# Side chains at the interface of a nanobody and a cyanobacterial protein

The target is the anti-anti-sigma regulatory factor (antagonist of anti-sigma factor) from Cyanobium gracile.

Target sequence: MIHPSGILDEVSGRALLGEVCQALSAGEERVVIACEGITFMDSNGFSALVRCLKKVREAGHRLSLQSPGPQMKMVLEMTGTDKIFEVV

Starting nanobody, numbered sequentially along the chain: QVQLVETGGGLVQPGGSLRLSCAASGFDFSSSFVGWARQVPGKGLEWVSYIFDDGTTLYQDSVKGRFTISRDNAKSTVYLQMNSLKPEDTAVYYCATPKGKGLIGPDSLSWGQGTQVTVSS

Backbone model:
Amino acid sequence: MIHPSGILDEVSGRALLGEVCQALSAGEERVVIACEGITFMDSNGFSALVRCLKKVREAGHRLSLQSPGPQMKMVLEMTGTDKIFEVV
Amino acid sequence: QVQLVETGGGLVQPGGSLRLSCAASGFDFSSSFVGWARQVPGKGLEWVSYIFDDGTTLYQDSVKGRFTISRDNAKSTVYLQMNSLKPEDTAVYYCATPKGKGLIGPDSLSWGQGTQVTVSS
């Protein structure tokens, strides 16, 4: 389980993608991002999250978002990607 | 001021093709994502596709394999190539982009005026 915290932006989004890729290289079939520590996701953070999803799907695996906060939920809803991301 | 202008809509027969354009201005286009959404008659607004600054794309399942989103940063323009069109694709198509970096609420996106696509025999 991957535990990003604080603002999900360009820099932390790149780090998150690196952790996702490491989990895939380790053979994880279910990549879970624990989102409760994310206090804000900007547009660059959202883009990184989409790239994480694409990487996991290209590997034939599943990405889950655990406990997204209110602002993160709003971003997913207003972009329609709440229907794409699995929330647990 | 963010401005988005959609063009390229029209009437086309089932199985036909159209290419939509979204001309963008008033923001840093090359560092922003842009999406296409559509308003189907009698239904709400639904997203169709997104393209991100690094070229990453995302598609709704119902259009995957038929629609292709692309961008030209030199022209600040996003395209939606729509092939194998079905009557169900009839809608007003809008492009949208973040007003800024902050995605705080439903008002955080800027929208164009829309372009009508009608798929009918």

All structures and binding outcomes here are computed predictions, not measurements.

## CDR2 and CDR3

The first step makes four replacements in the binder: aspartate 54 to serine and leucine 58 to phenylalanine in CDR2, and leucine 103 to glutamate and leucine 109 to alanine in CDR3. Against the starting design, the predicted binding outcome is a large loss.

Originally, Asp54 forms a salt bridge with the target's Arg51, Leu58 rests on its Val50, and Leu109 grazes its Met78. Leu103 lies against target Asp42, Ser43, Val75 and Met78, with a backbone hydrogen bond to Gln71. The variant cannot be placed reliably on the target. Removing a salt bridge could hurt, as could putting a carboxylate near Asp42 and nonpolar side chains, but the blame cannot be divided up. The starting design stays.

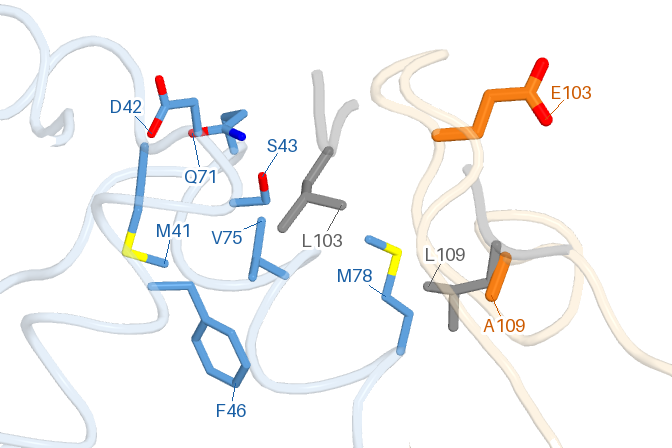
Leucine 103 to glutamate and leucine 109 to alanine, overlaid on the earlier pose, with old side chains gray, new ones orange, and target residues including Asp42, Val75 and Met78 blue. Here and below, any dashes link polar atoms that lie close in one sampled model; the text counts only contacts that most of the models share.

After replacing glycine 100 with phenylalanine in CDR3, the binder is predicted to hold the target more loosely than the starting design does. Gly100 only brushes the target's Ser43, and the variant gives no dependable structure to inspect. The loop may need glycine's small size or backbone freedom here. Gly100 is kept.

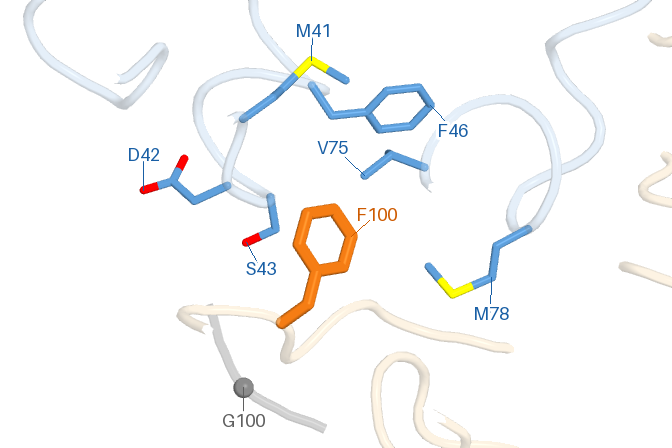
Glycine 100 to phenylalanine, with target residues including Asp42, Ser43 and Phe46.

Changing tyrosine 50 to histidine in CDR2 is expected to strengthen the complex. The binder's Tyr50 leans on target Thr79 and hydrogen bonds to its backbone. The smaller histidine ring keeps the bond and gives up the packing.

The neighbors adjust too. The binder's framework Trp47 moves its hydrogen bond from the backbone of target Gly80 to that of Met78, and target Ile84 now meets binder Leu58 instead of Trp47. A smaller ring plausibly lets this patch settle into a better fit. The His50 variant becomes the best design so far.

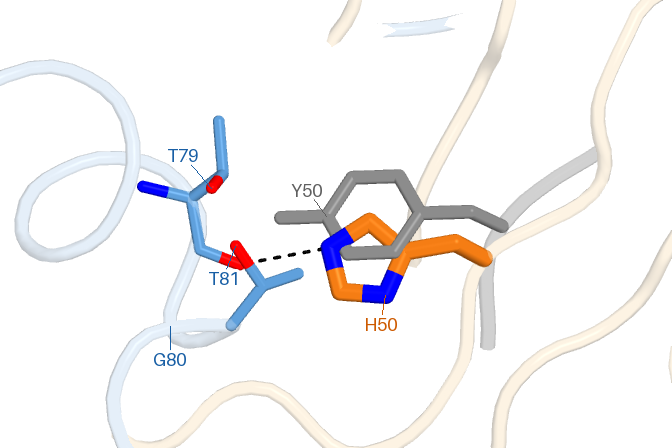
Tyrosine 50 to histidine, beside target Thr79, Gly80 and Thr81.

## Around the target's Phe46, Val50 and Met78

For phenylalanine 33 to methionine in CDR1, the computed outcome is a large loss relative to the best design so far. The binder's Phe33 sits against the target's Phe46, one aromatic ring on another. Methionine is also nonpolar, but it is flexible and has no flat face. That may be the problem, although the variant's placement is too uncertain to tell.

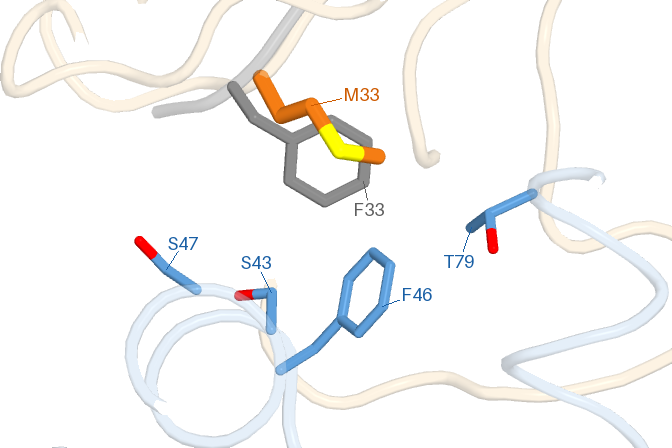
Phenylalanine 33 to methionine, with target Ser43, Phe46, Ser47 and Thr79.

After the next step, leucine 58 to alanine in CDR2, the modelled binder holds on far more loosely than the best design so far. Leu58 spans the target's Val50 and Ile84. No convincing complex emerges for the variant, but alanine's lone methyl group is probably too short to cover that hydrophobic pair.

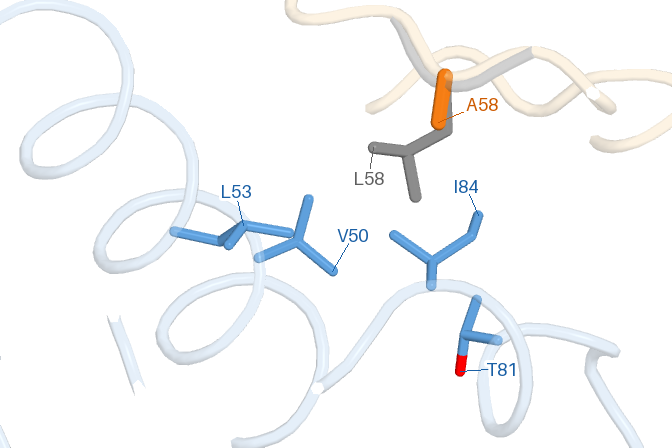
Leucine 58 to alanine, overlaid on the earlier pose near target Val50 and Ile84.

Changing leucine 109 to asparagine in CDR3 is expected to weaken the complex severely. In the His50 design, the binder's Leu109 nestles against target Met78. Asparagine is close to leucine in size, but its amide needs hydrogen bond partners that a methionine side chain hardly supplies. With no trustworthy structure for the variant, that mismatch remains an inference.

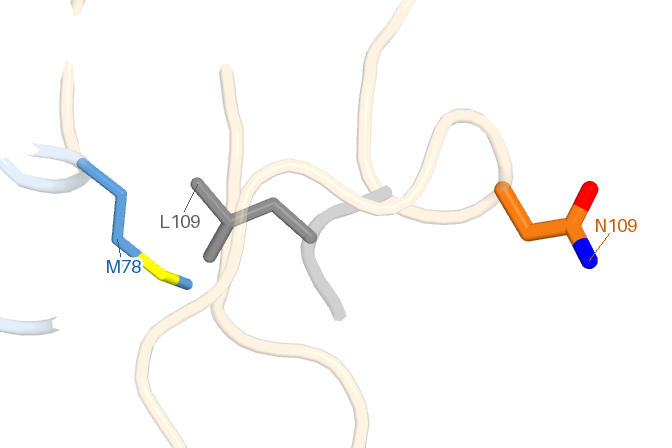
Leucine 109 to asparagine, overlaid on the earlier pose beside target Met78.

Back in CDR2, the predicted outcome for leucine 58 to glutamine is a large loss against the best design so far. Again the binder finds no well-defined position. Glutamine has the reach that alanine lacks, but would offer a polar amide to the target's Val50 and Ile84, which suggests that length alone is not enough.

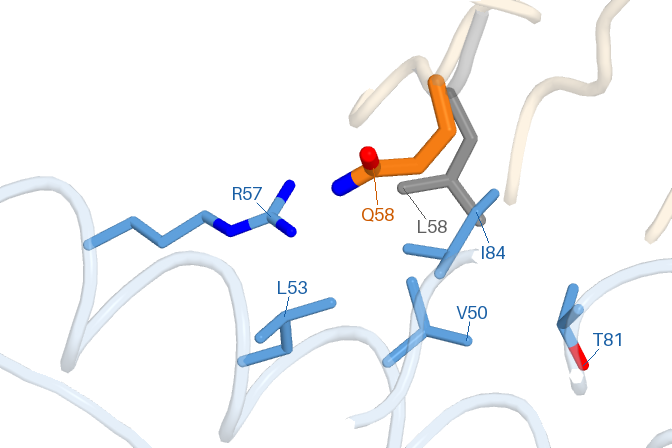
Leucine 58 to glutamine, overlaid on the earlier pose near target Val50, Arg57 and Ile84.

After changing leucine 58 to isoleucine, the binder is predicted to grip more loosely than the best design so far, though the drop is smaller than with alanine or glutamine. Ile58 still touches target Val50 and Ile84, and binder Leu103 even gains contact with target Met78. The contacts therefore don't explain the loss. Isoleucine branches nearer the backbone, which may suit this site less well. Leu58 stays.

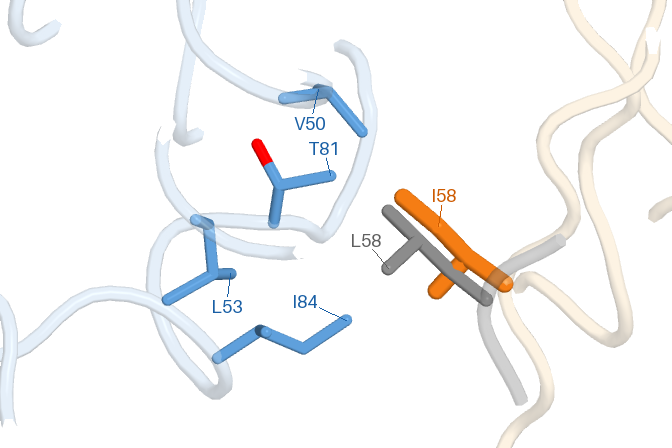
Leucine 58 to isoleucine, with target Val50, Leu53, Thr81 and Ile84.

The next replacement, glycine 105 to tyrosine in CDR3, is expected to weaken the complex greatly. The binder's Gly105 just skims target Met74 and Met78. Aromatic rings often sit well against methionine, but this variant yields no reliable binding geometry. The ring may lack room, or the loop in this design may rely on glycine's flexibility.

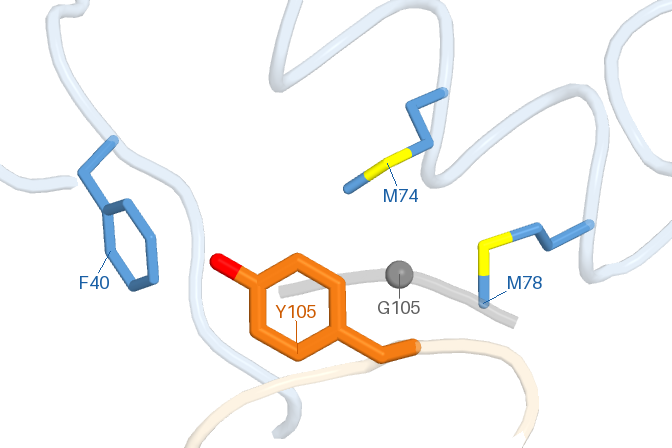
Glycine 105 to tyrosine, with target Phe40, Met74 and Met78.

For phenylalanine 33 to leucine in CDR1, the computed result is a large loss compared with the best design so far. The ring that meets target Phe46 is gone, and the binder's placement becomes uncertain. Since methionine also fares badly, position 33 seems to need a broad aromatic surface as well as hydrophobicity.

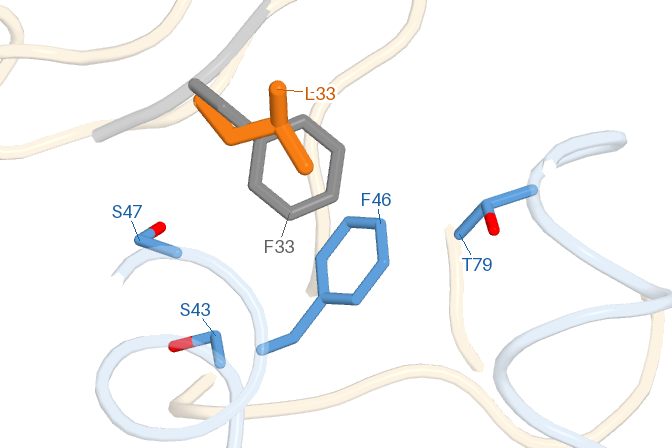
Phenylalanine 33 to leucine, overlaid on the earlier pose near target Ser43 and Phe46.

## Along the CDR3 loop

After changing serine 108 to glutamate, the binder is predicted to hold the target much more loosely than the best design so far. Ser108 makes glancing contact with target Met78, whereas Glu108 has no lasting partner on the target.

Other contacts shift as well. Binder Lys101 loses its backbone-to-backbone hydrogen bond with target Ser43, and Leu103 comes away from target Asp42 and Ser43. Binder Ile104 now meets target Ser43 and Phe46, and His50 settles against target Thr79, but these gains apparently don't compensate. The new charge may be disturbing how the whole loop sits.

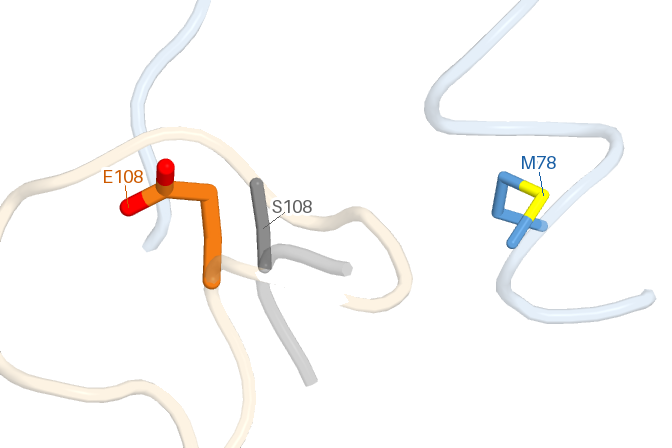
Serine 108 to glutamate, with target Met78.

Changing proline 98 to asparagine is expected to leave the complex far weaker. The binder's Pro98 rests against target Ser43, and its ring restricts the backbone near the start of CDR3. The variant has no clear bound arrangement, so one can only infer that the contact, the stiffness or both matter.

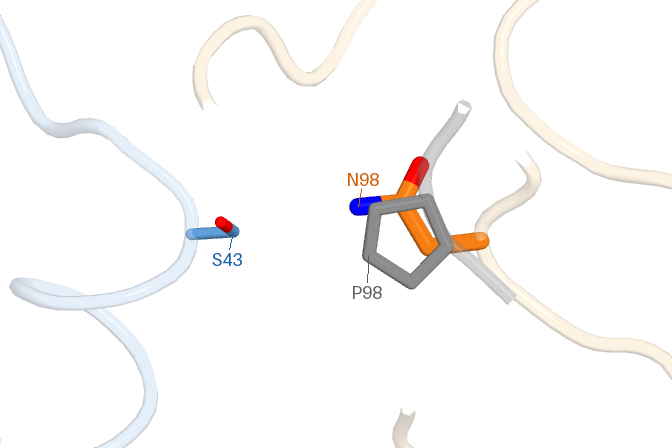
Proline 98 to asparagine, with target Ser43.

For glycine 100 to glutamine, the predicted outcome against the best design so far is a large loss. Gly100 lightly touches target Ser43, while Gln100 makes no consistent contact. Binder Pro98 leaves Ser43, Lys101 loses its backbone bond to it, and Leu103 leaves target Asp42. Instead, binder Gly102 hydrogen bonds to Ser43 and Ile104 reaches Asp42.

The loop appears to have slipped along the target. Together with the phenylalanine result, this suggests that Gly100 matters for the shape it allows.

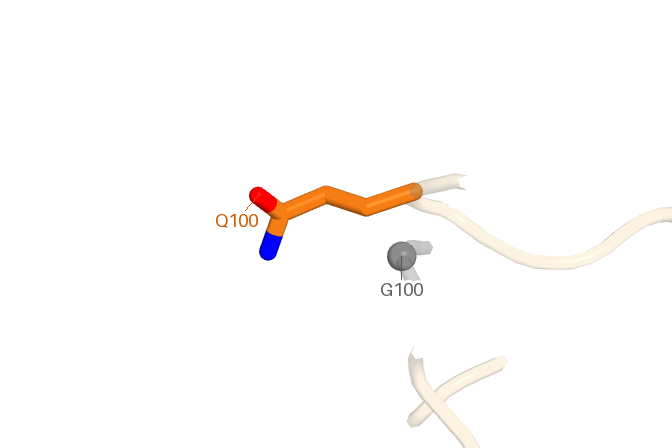
Glycine 100 to glutamine, with no target residue near enough to be drawn.

After changing glycine 105 to asparagine, the modelled binder holds on far more loosely than the best design so far. Glycine sits at the fringe of target Met74 and Met78, and the variant cannot be positioned with confidence. As with tyrosine, the loop in its present surroundings seems to accommodate a side chain poorly. The best design so far still carries only the His50 replacement.

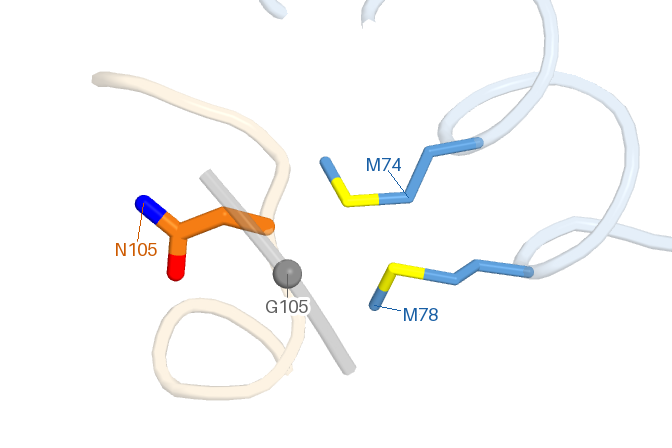
Glycine 105 to asparagine, with target Met74 and Met78.

Changing isoleucine 104 to arginine is expected to strengthen the complex. Both side chains lie against target Phe40, and with arginine present, binder Leu103 gains contact with target Met78. Arginine's long stem and flat, charged tip can both pair well with an aromatic ring, while the tip also tolerates water. That chemistry, or better seating of Leu103, may account for the gain. Arg104 is carried forward with His50.

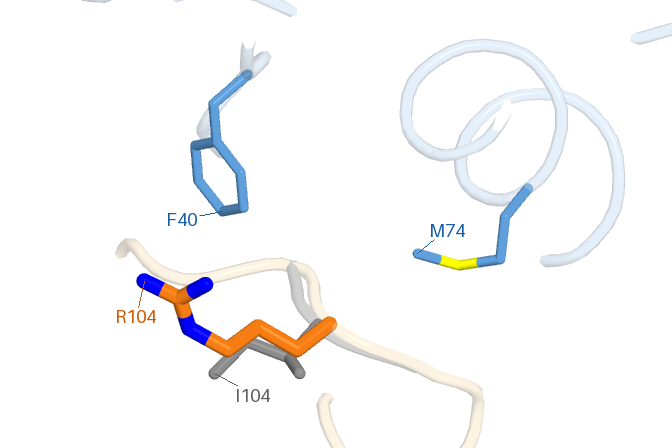
Isoleucine 104 to arginine, with target Phe40 and Met74.

## CDR1 and CDR3

This step combines phenylalanine 33 to tryptophan and valine 34 to isoleucine in CDR1 with glycine 102 to alanine and glycine 105 to asparagine in CDR3. Compared with the best design so far, the predicted outcome is a gain, and all four are kept.

Binder Trp33 preserves the aromatic contact with target Phe46, extends to Thr79 and hydrogen bonds to Ser43, using an indole that is larger than phenylalanine's ring and carries an NH donor. The other replacements change little that is visible. Binder residue 34 still has no stable target contact, 102 still grazes target Phe40, and 105 still skims target Met74 and Met78.

Trp33 is a tempting explanation, but no variant isolates it. Asn105 is also a large predicted loss when tried alone in the earlier design, so its effect seems to depend on the surrounding sequence in a way the contacts don't reveal.

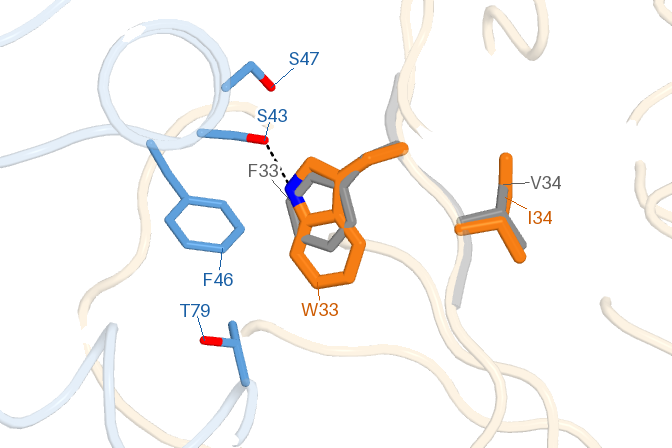
Phenylalanine 33 to tryptophan and valine 34 to isoleucine, with target Ser43, Phe46, Ser47 and Thr79.

## The whole interface

The best design overall carries Trp33, Ile34, His50, Ala102, Arg104 and Asn105. It is predicted to bind far better than the starting nanobody, with a confidently modelled interface.

Final sequence: QVQLVETGGGLVQPGGSLRLSCAASGFDFSSSWIGWARQVPGKGLEWVSHIFDDGTTLYQDSVKGRFTISRDNAKSTVYLQMNSLKPEDTAVYYCATPKGKALRNPDSLSWGQGTQVTVSS

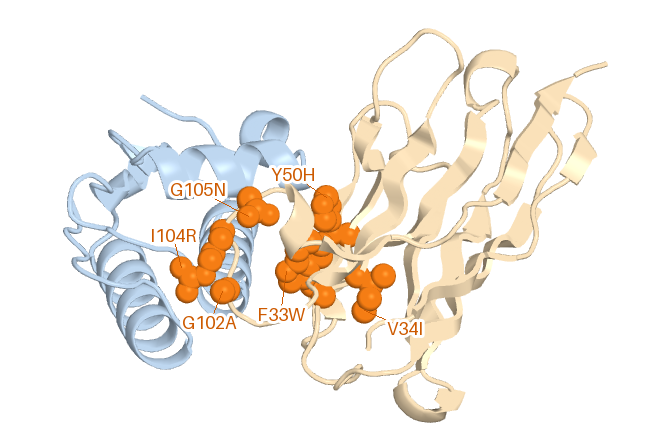
The final complex, with the target pale blue, the binder pale orange and side chains that differ from the start as orange spheres.

Against this target, the predictions favor well-fitted nonpolar contacts supported by hydrogen bonds. On the binder, that means an aromatic ring at 33 facing target Phe46, leucine at 58 across target Val50 and Ile84, and leucine at 109 on target Met78. Histidine is preferred to tyrosine at 50, where it bonds to the target backbone alongside Trp47, and arginine is preferred to isoleucine at 104, against target Phe40.

The modelled interface also uses binder Phe52 on target Phe46, Ser47 and Val50, binder Leu103 between target Ser43 and Met78, and salt bridges from binder Asp53 and Asp54 to target Arg51, though none of these positions is tested alone.

The predictions disfavor non-aromatic side chains at binder position 33, short or polar ones at 58, a polar one at 109 and glutamate at 108. They favor keeping Pro98 and Gly100, probably to hold the Lys101 backbone against target Ser43. Even a position with little contact, such as 105, is best judged together with the rest of the design.